# Substitutions in a minibinder against a Clostridium DUF3888 protein

The target is a DUF3888 domain-containing protein from Clostridium.

Target sequence: MLDENIQDGLHSYYKKFVQYDLFDIKVLKAIRPAGYRTFGFLLKLQVRPFVGAHNTIGIDNITFEISPSGVIMKNFEHLKSFELPPYLR

Starting binder sequence: QRRRINYEKFVEKMSHDLPDFARSEEGREFLEKFRELFEDGADEVDEDEVIILAVSTVTDPETAAELLEIILEVANEQ

This is the structural model for those sequences.
């Protein structure tokens, strides 16, 4: 569930396939906004996407709403970019 | 402050609230990986590790949301 949604968000921003490491994800927020189980669950994650042999290209925050109807990306924040080596551009 | 998840409390709560998932192949895979998060002698793990495990292992969004709620409830009871 999680991987396809992160990949979609990253692809939408970077316009290409990028990788990330599951163990490098930080959970910034995990809440049920209304306090009832009938509402969507908000999950805010920080990822550090990379290409090739772990060449980090950014630091990005992605917020998902998880509910019985599916997973919706509520927000994407690009925090930082890192320059790629010339051969990867 | 980072909250912790007690092993016995979580397994009990999950088995009670999500009995069909707990007996399913996916639920058994999740519980196996959950058990592996605990170091020798440890009875607690970081809440964030369990959150990431849940959303990375579970394929159904409804089940994932219910599991996330259980994680938060167990963390709050401690």
């Amino acid at each position: 569930m999680l991987d396809e949604n992160i990949q979609d968000g990253l692809h939408s921003y970077y316009k290409k396939f990028v990788q990330y490491d599951l163990f490098d994800i930080k959970v910034l927020k995990a809440i049920r906004p209304a306090g009832y189980r009938t509402f969507g669950f908000l999950l805010k994650l920080q990822v550090r996407p990379f290409v090739g042999a772990h060449n980090t290209i950014g630091i990005d925050n992605i917020t998902f709403e998880i509910s019985p109807s599916g997973v919706i990306m509520k927000n994407f924040e690009h925090l930082k970019s890192f320059e790629l080596p010339p051969y990867l551009r | 402050q980072r909250r912790r998840i007690n092993y016995e409390k979580f397994v009990e709560k999950m088995s009670h609230d999500l009995p069909d998932f707990a007996r399913s192949e996916e639920g058994r895979e999740f519980l196996e990986k959950f058990r592996e998060l605990f170091e020798d002698g440890a009875d607690e793990v970081d809440e964030d590790e369990v959150i990431i495990l849940a959303v990375s292992t579970v394929t159904d969004p409804e089940t994932a949301a219910e599991l996330l709620e259980i994680i938060l409830e167990v963390a709050n009871e401690q």

All structures and effects reported here come from computational prediction, not from measurement.

1. T59S+E73R is predicted to weaken binding. Binder loop residue 59 only grazes target Met1, as either threonine or serine, and residue 73 in helix 5 has no stable target contact before or after. Elsewhere, binder Ser56 loses its packing against target Leu22. Neither substitution can be singled out, and the starting design remains the current lead.

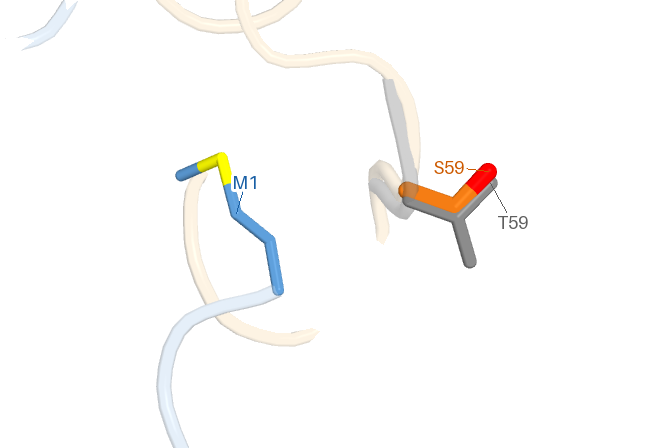
T59S is shown with target Met1, with the old side chain in gray, the new one in orange and the target in blue. The close-ups each come from a single predicted structure, whose polar contacts are dashed; a bond that most other predictions lack is treated as absent in the text.

2. With E69D, predicted affinity rises. Binder Glu69 in helix 5 forms a salt bridge with target Arg32; Asp69 keeps that bridge and also packs against the arginine. Aspartate carries the same charge on a side chain one methylene shorter, which may hold the pair together with less flexibility. E69D is carried into the current lead.

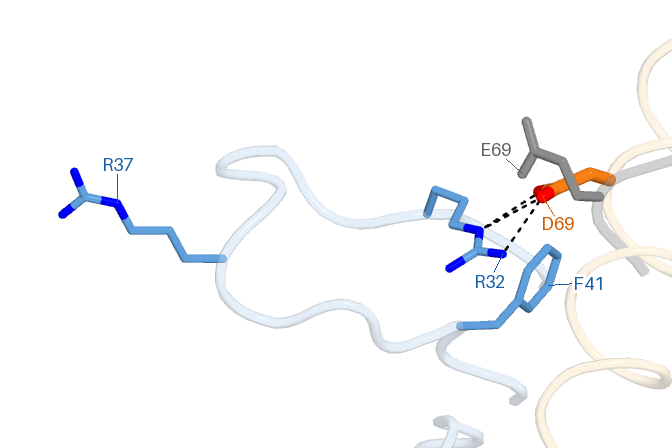
E69D is shown with target Arg32, Arg37 and Phe41.

3. P61Y+E62D has a strongly negative predicted effect. In binder helix 5, Pro61 rests against target Met1 and Gly70, whereas Tyr61 lies against Ile66 and Ser67. Binder Asp62 lacks the contact that Glu62 makes with target Pro68, and binder Val55 and Ala64 both lose their packing with target Met1. The bulky ring may disturb the fit around that methionine, although the two substitutions are not separated. Both are dropped.

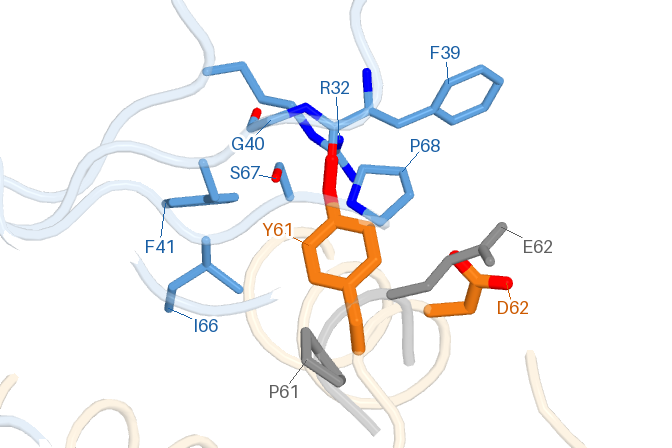
P61Y+E62D is shown with target residues including Ile66, Ser67 and Pro68.

4. Predicted affinity falls sharply with P61Q+D69F. The variant cannot be placed reliably on the target, so its contacts are unknown. It removes both the proline that meets target Met1 and Gly70 and the charge that pairs with target Arg32, and either loss could matter. The current lead stands.

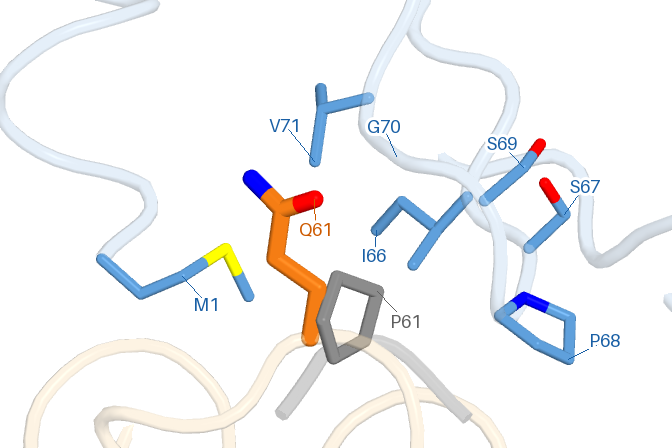
P61Q is shown with target Met1 and the stretch from Ile66 to Val71.

5. T59S alone leaves predicted affinity about the same and is not kept. Binder Ser59, like Thr59, only brushes target Met1, so the threonine methyl group appears to contribute little. This suggests that the decline in step 1 involves E73R, alone or through the pairing.

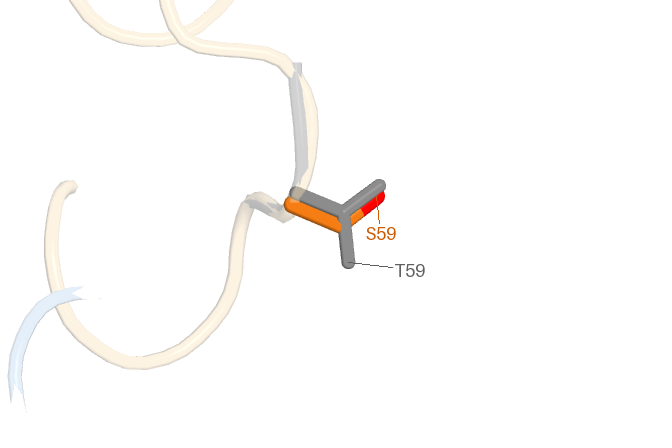
T59S is shown with no target residue near enough to draw.

6. V55A has essentially no predicted effect. Binder Val55 in helix 4 packs against target Met1, Leu2 and Leu43 and makes a backbone-to-backbone hydrogen bond with Leu2. Alanine retains only the two interactions with Leu2, while binder Ser56 gains a contact with that leucine. The preserved bond and the new contact may offset the smaller side chain. The current lead keeps valine.

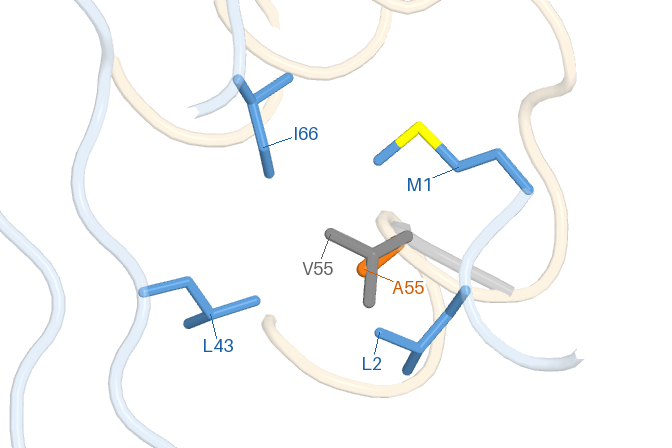
V55A is shown with target Met1, Leu2, Leu43 and Ile66.

7. L68F is predicted to weaken binding greatly. Binder Leu68 in helix 5 sits against Phe41 on a target strand. Phe68 keeps this contact and also reaches target Ile66, but binder Val55 loses target Leu43. A plausible reading is that the larger, rigid ring keeps the neighboring helix from seating properly, despite being hydrophobic. Leucine is retained.

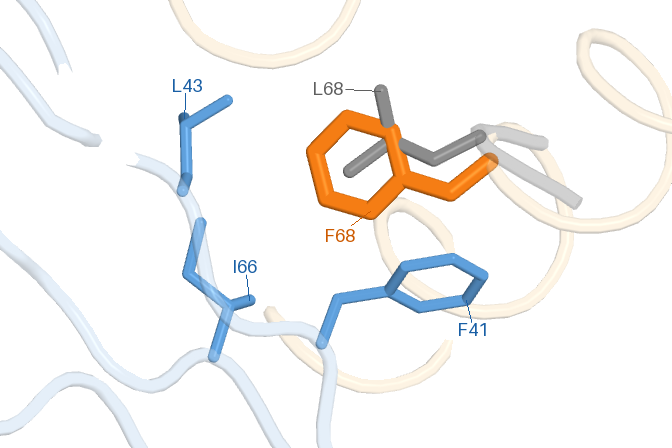
L68F is shown with target Phe41, Leu43 and Ile66.

8. For E62S+L68E, predicted affinity falls steeply, and the pair is discarded. Binder Ser62 hardly reaches target Pro68, against which Glu62 packs. Binder Glu68 still meets target Phe41, but binder Leu72 loses that ring and binder Ala64 loses target Met1. Burying a carboxylate against a nonpolar surface is probably costly, though the shorter residue 62 may also contribute.

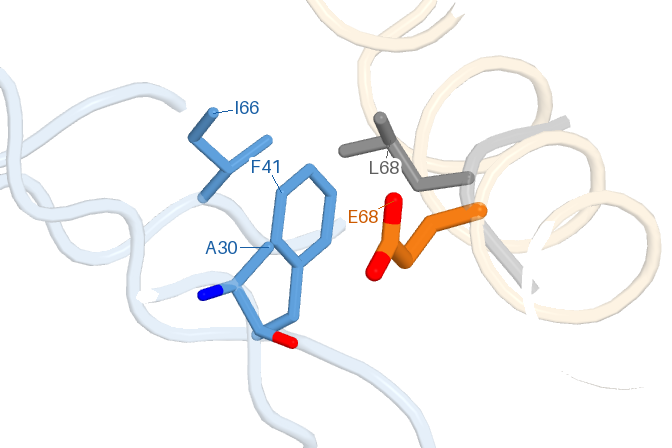
L68E is shown with target Ala30, Phe41 and Ile66.

9. The predicted effect of L68Y+D69E is strongly negative. Binder Tyr68 keeps target Phe41, packs against Ala30 and hydrogen-bonds to its backbone, while binder Glu69 preserves the interactions with target Arg32. Binder Ala65 gains Phe41, but binder Ile51, Ala64 and Leu72 lose target Val27, Met1 and Phe41, respectively. As in step 7, a large ring seems to add local contacts at the expense of surrounding packing, although D69E also undoes step 2. Neither is kept.

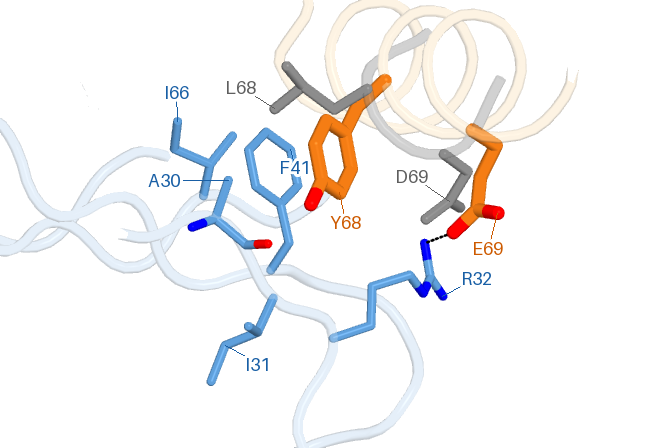
L68Y+D69E is shown with target Ala30, Ile31, Arg32, Phe41 and Ile66.

10. Q1S+T59S is predicted to strengthen binding. Binder loop residue 1 has no persistent target contact in either form, and residue 59 still only skims target Met1, so the contacts do not explain the gain. Because T59S alone is neutral in step 5, the benefit presumably comes from Q1S or from the combination. Both join E69D in the current lead.

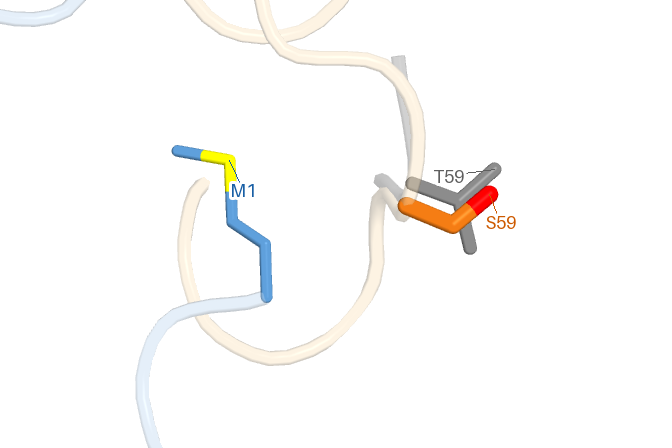
T59S is shown with target Met1.

11. With D43E, predicted affinity holds about level. This binder loop position makes no lasting contact with the target as either acid, so a longer side chain of the same charge has little evident way to affect the interface. The current lead is unchanged.

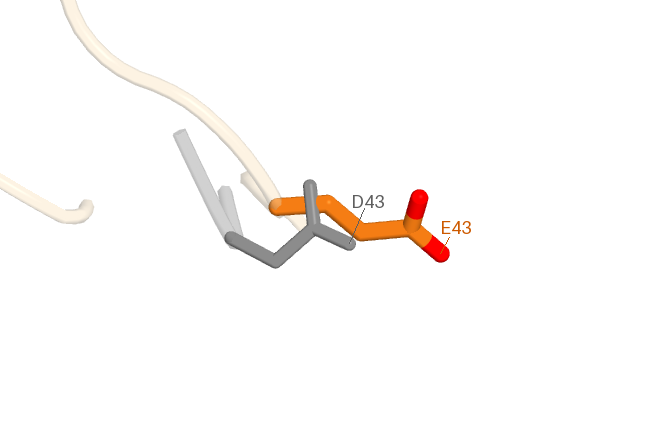
D43E is shown with no target residue within drawing range.

12. V58T is predicted to leave binding much as it is. Binder Val58, in a loop, has only marginal contact with target Met1, whereas Thr58 forms a hydrogen bond with it. That bond joins the two backbones and does not use the new hydroxyl, which suggests a small adjustment of the loop with no net benefit. The substitution is not adopted.

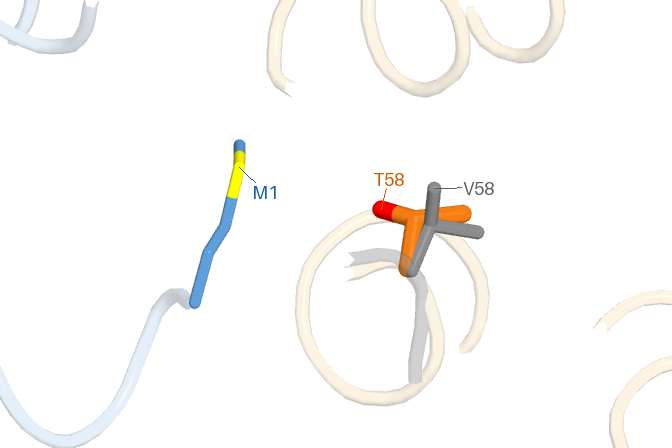
V58T is shown with target Met1.

13. Predicted affinity falls with K13E+D48T. Binder residue 13 in helix 1 has no stable target contact in either form, and Thr48 in helix 4 lies against target Val27 as Asp48 does. The contacts offer no explanation, and the charge reversal at 13 cannot be separated from the charge loss at 48. Both are set aside.

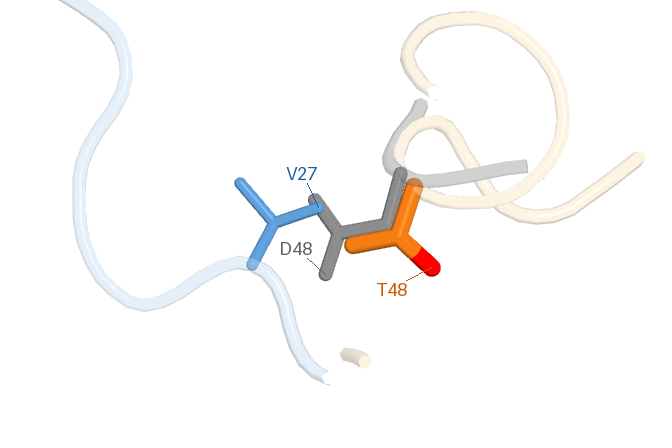
D48T is shown with target Val27.

14. L68H has a large negative predicted effect. No dependable bound arrangement emerges, so contacts cannot be assigned to binder His68. A polar, rigid imidazole is probably a poor replacement for leucine against target Phe41, in keeping with the other aromatic or polar residues tried here. The current lead keeps Leu68.

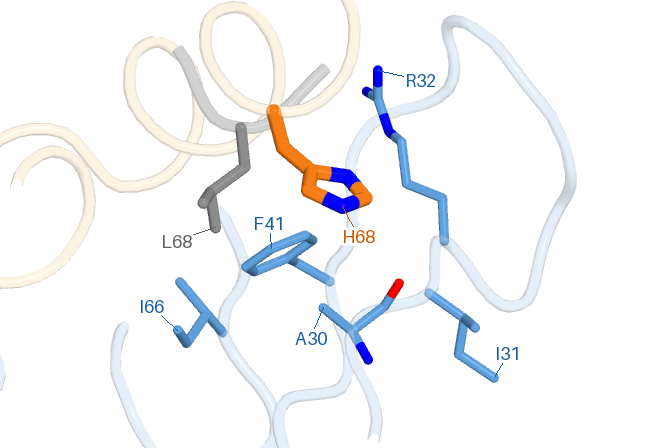
L68H is shown with target Ala30, Ile31, Arg32, Phe41 and Ile66.

15. I51Y leaves predicted affinity roughly unchanged. Binder Tyr51 in helix 4 maintains the isoleucine's contact with target Val27 and adds Ala30. Binder Val55 gains a backbone hydrogen bond with target Met1, and binder Ala65 and Leu72 gain target Ile66 and Ile31, respectively, while binder Pro61 loses target Val71. The site appears to have room for a ring without favoring one, and isoleucine stays.

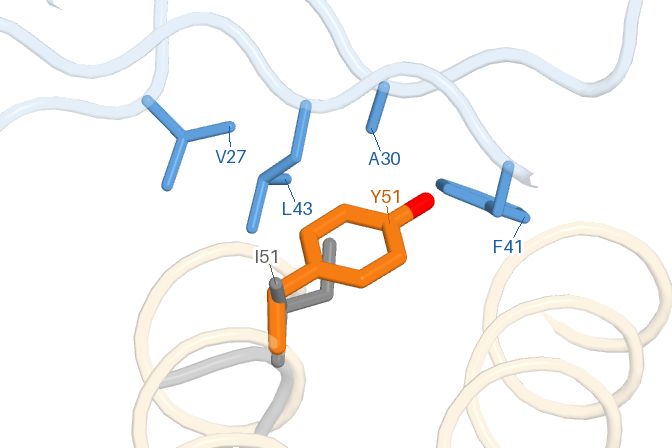
I51Y is shown with target Val27, Ala30, Phe41 and Leu43.

16. V55L+T63P is predicted to weaken binding and is not carried forward. Binder Leu55 keeps the interactions with target Leu2 and Leu43 but exchanges packing against Met1 for a backbone hydrogen bond. Binder Ile52 gains target Leu2, and binder Pro61 loses target Val71. Residue 63 has no consistent target contact, but proline lacks an amide hydrogen and could distort the start of binder helix 5. Either that or the larger leucine may be responsible.

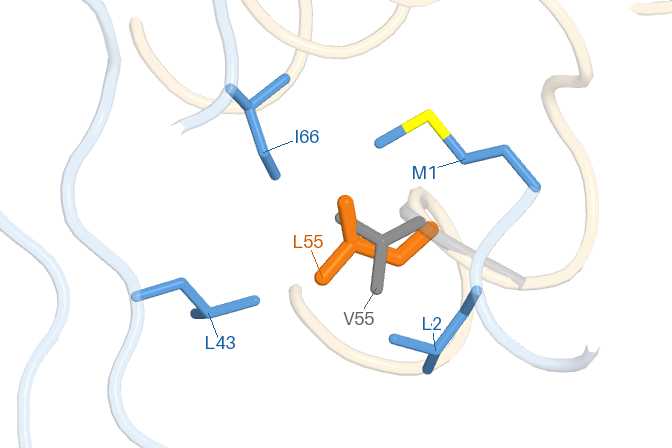
V55L is shown with target Met1, Leu2, Leu43 and Ile66.

17. The predicted effect of S56W is neutral. Binder Ser56 in helix 4 contacts only target Leu22, whereas Trp56 spreads across Asp3, Ile6, Tyr20, Leu22 and Ile25 and forms a backbone hydrogen bond with Met1. Binder Val55 trades its Met1 packing for a similar bond, and binder Asp69 gains a salt bridge with target Arg37. The contacts do not reveal why this broader footprint brings no gain. The current lead keeps serine.

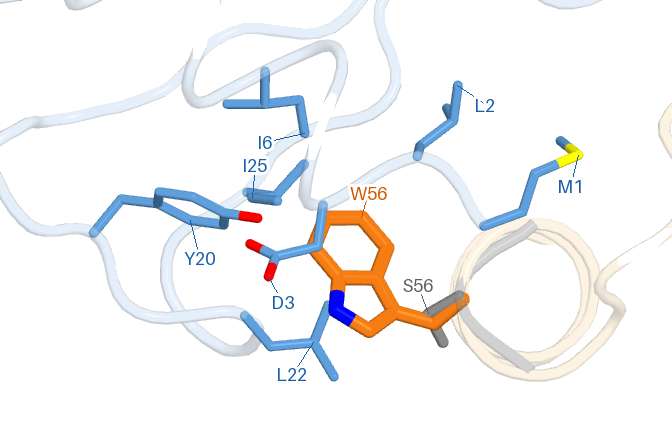
S56W is shown with target Met1, Leu2, Asp3, Ile6, Tyr20, Leu22 and Ile25.

18. With V55K, predicted affinity falls markedly. The binder's placement is too uncertain to define new contacts. Binder Val55 sits among target Met1, Leu2 and Leu43, and a long, charged lysine is probably hard to accommodate in this hydrophobic cluster. Valine is retained.

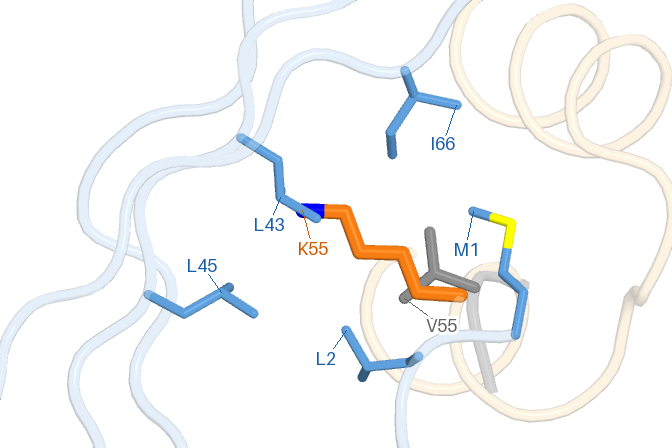
V55K is shown overlaid on the earlier design's pose, with target Met1, Leu2, Leu43, Leu45 and Ile66.

19. D69E has a negative predicted effect. Binder Glu69 preserves the aspartate's salt bridge with target Arg32 and adds packing against Arg32 and Phe41. The result agrees with step 2 and suggests that the advantage of aspartate lies in the geometry or lower flexibility of the shorter acid, rather than in extra packing. Asp69 stays.

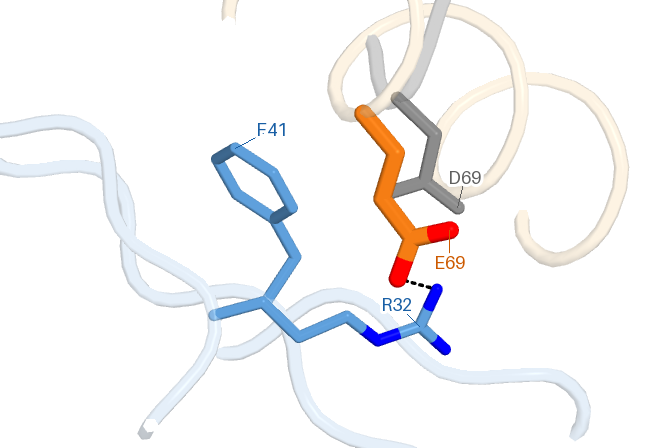
D69E is shown with target Arg32 and Phe41.

The best design is the lead from step 10, Q1S+T59S+E69D. Its predicted affinity is far higher than that of the starting design, and its interface is modelled with confidence.

Final binder sequence: SRRRINYEKFVEKMSHDLPDFARSEEGREFLEKFRELFEDGADEVDEDEVIILAVSTVSDPETAAELLDIILEVANEQ

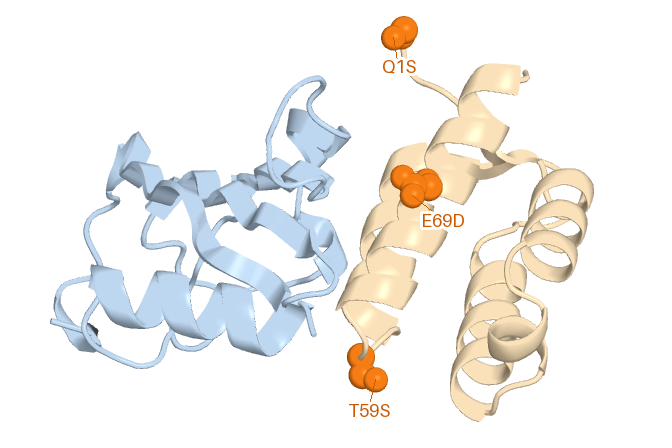
The final complex is shown with the target in pale blue, the binder in pale orange and the side chains that differ from the start as orange spheres.

The predictions favor a binder that presents a closely fitted, mostly nonpolar face on helices 4 and 5. On helix 4, binder Asp48, Ile51 and Ile52 gather around target Val27, with Ile52 also covering target Leu22 and Ile25. Binder position 55 suits a small hydrophobic residue, valine or alanine, whose backbone bonds to target Leu2. On helix 5, binder Pro61 and Ala64 meet target Met1, Glu62 meets target Pro68, and Leu68 and Leu72 share target Phe41. Binder position 69 pairs with target Arg32, and aspartate is preferred there to glutamate. Serines at binder positions 1 and 59 are favored together, for no reason evident in the contacts.

The predictions argue against lysine at binder position 55 and against aromatic or polar replacements for Leu68. Pro61 is also best kept, although it is only ever replaced alongside another substitution. Large rings are tolerated at binder positions 51 and 56, but their added contacts do not raise predicted affinity, so preserving the existing fit appears to matter more than enlarging the interface.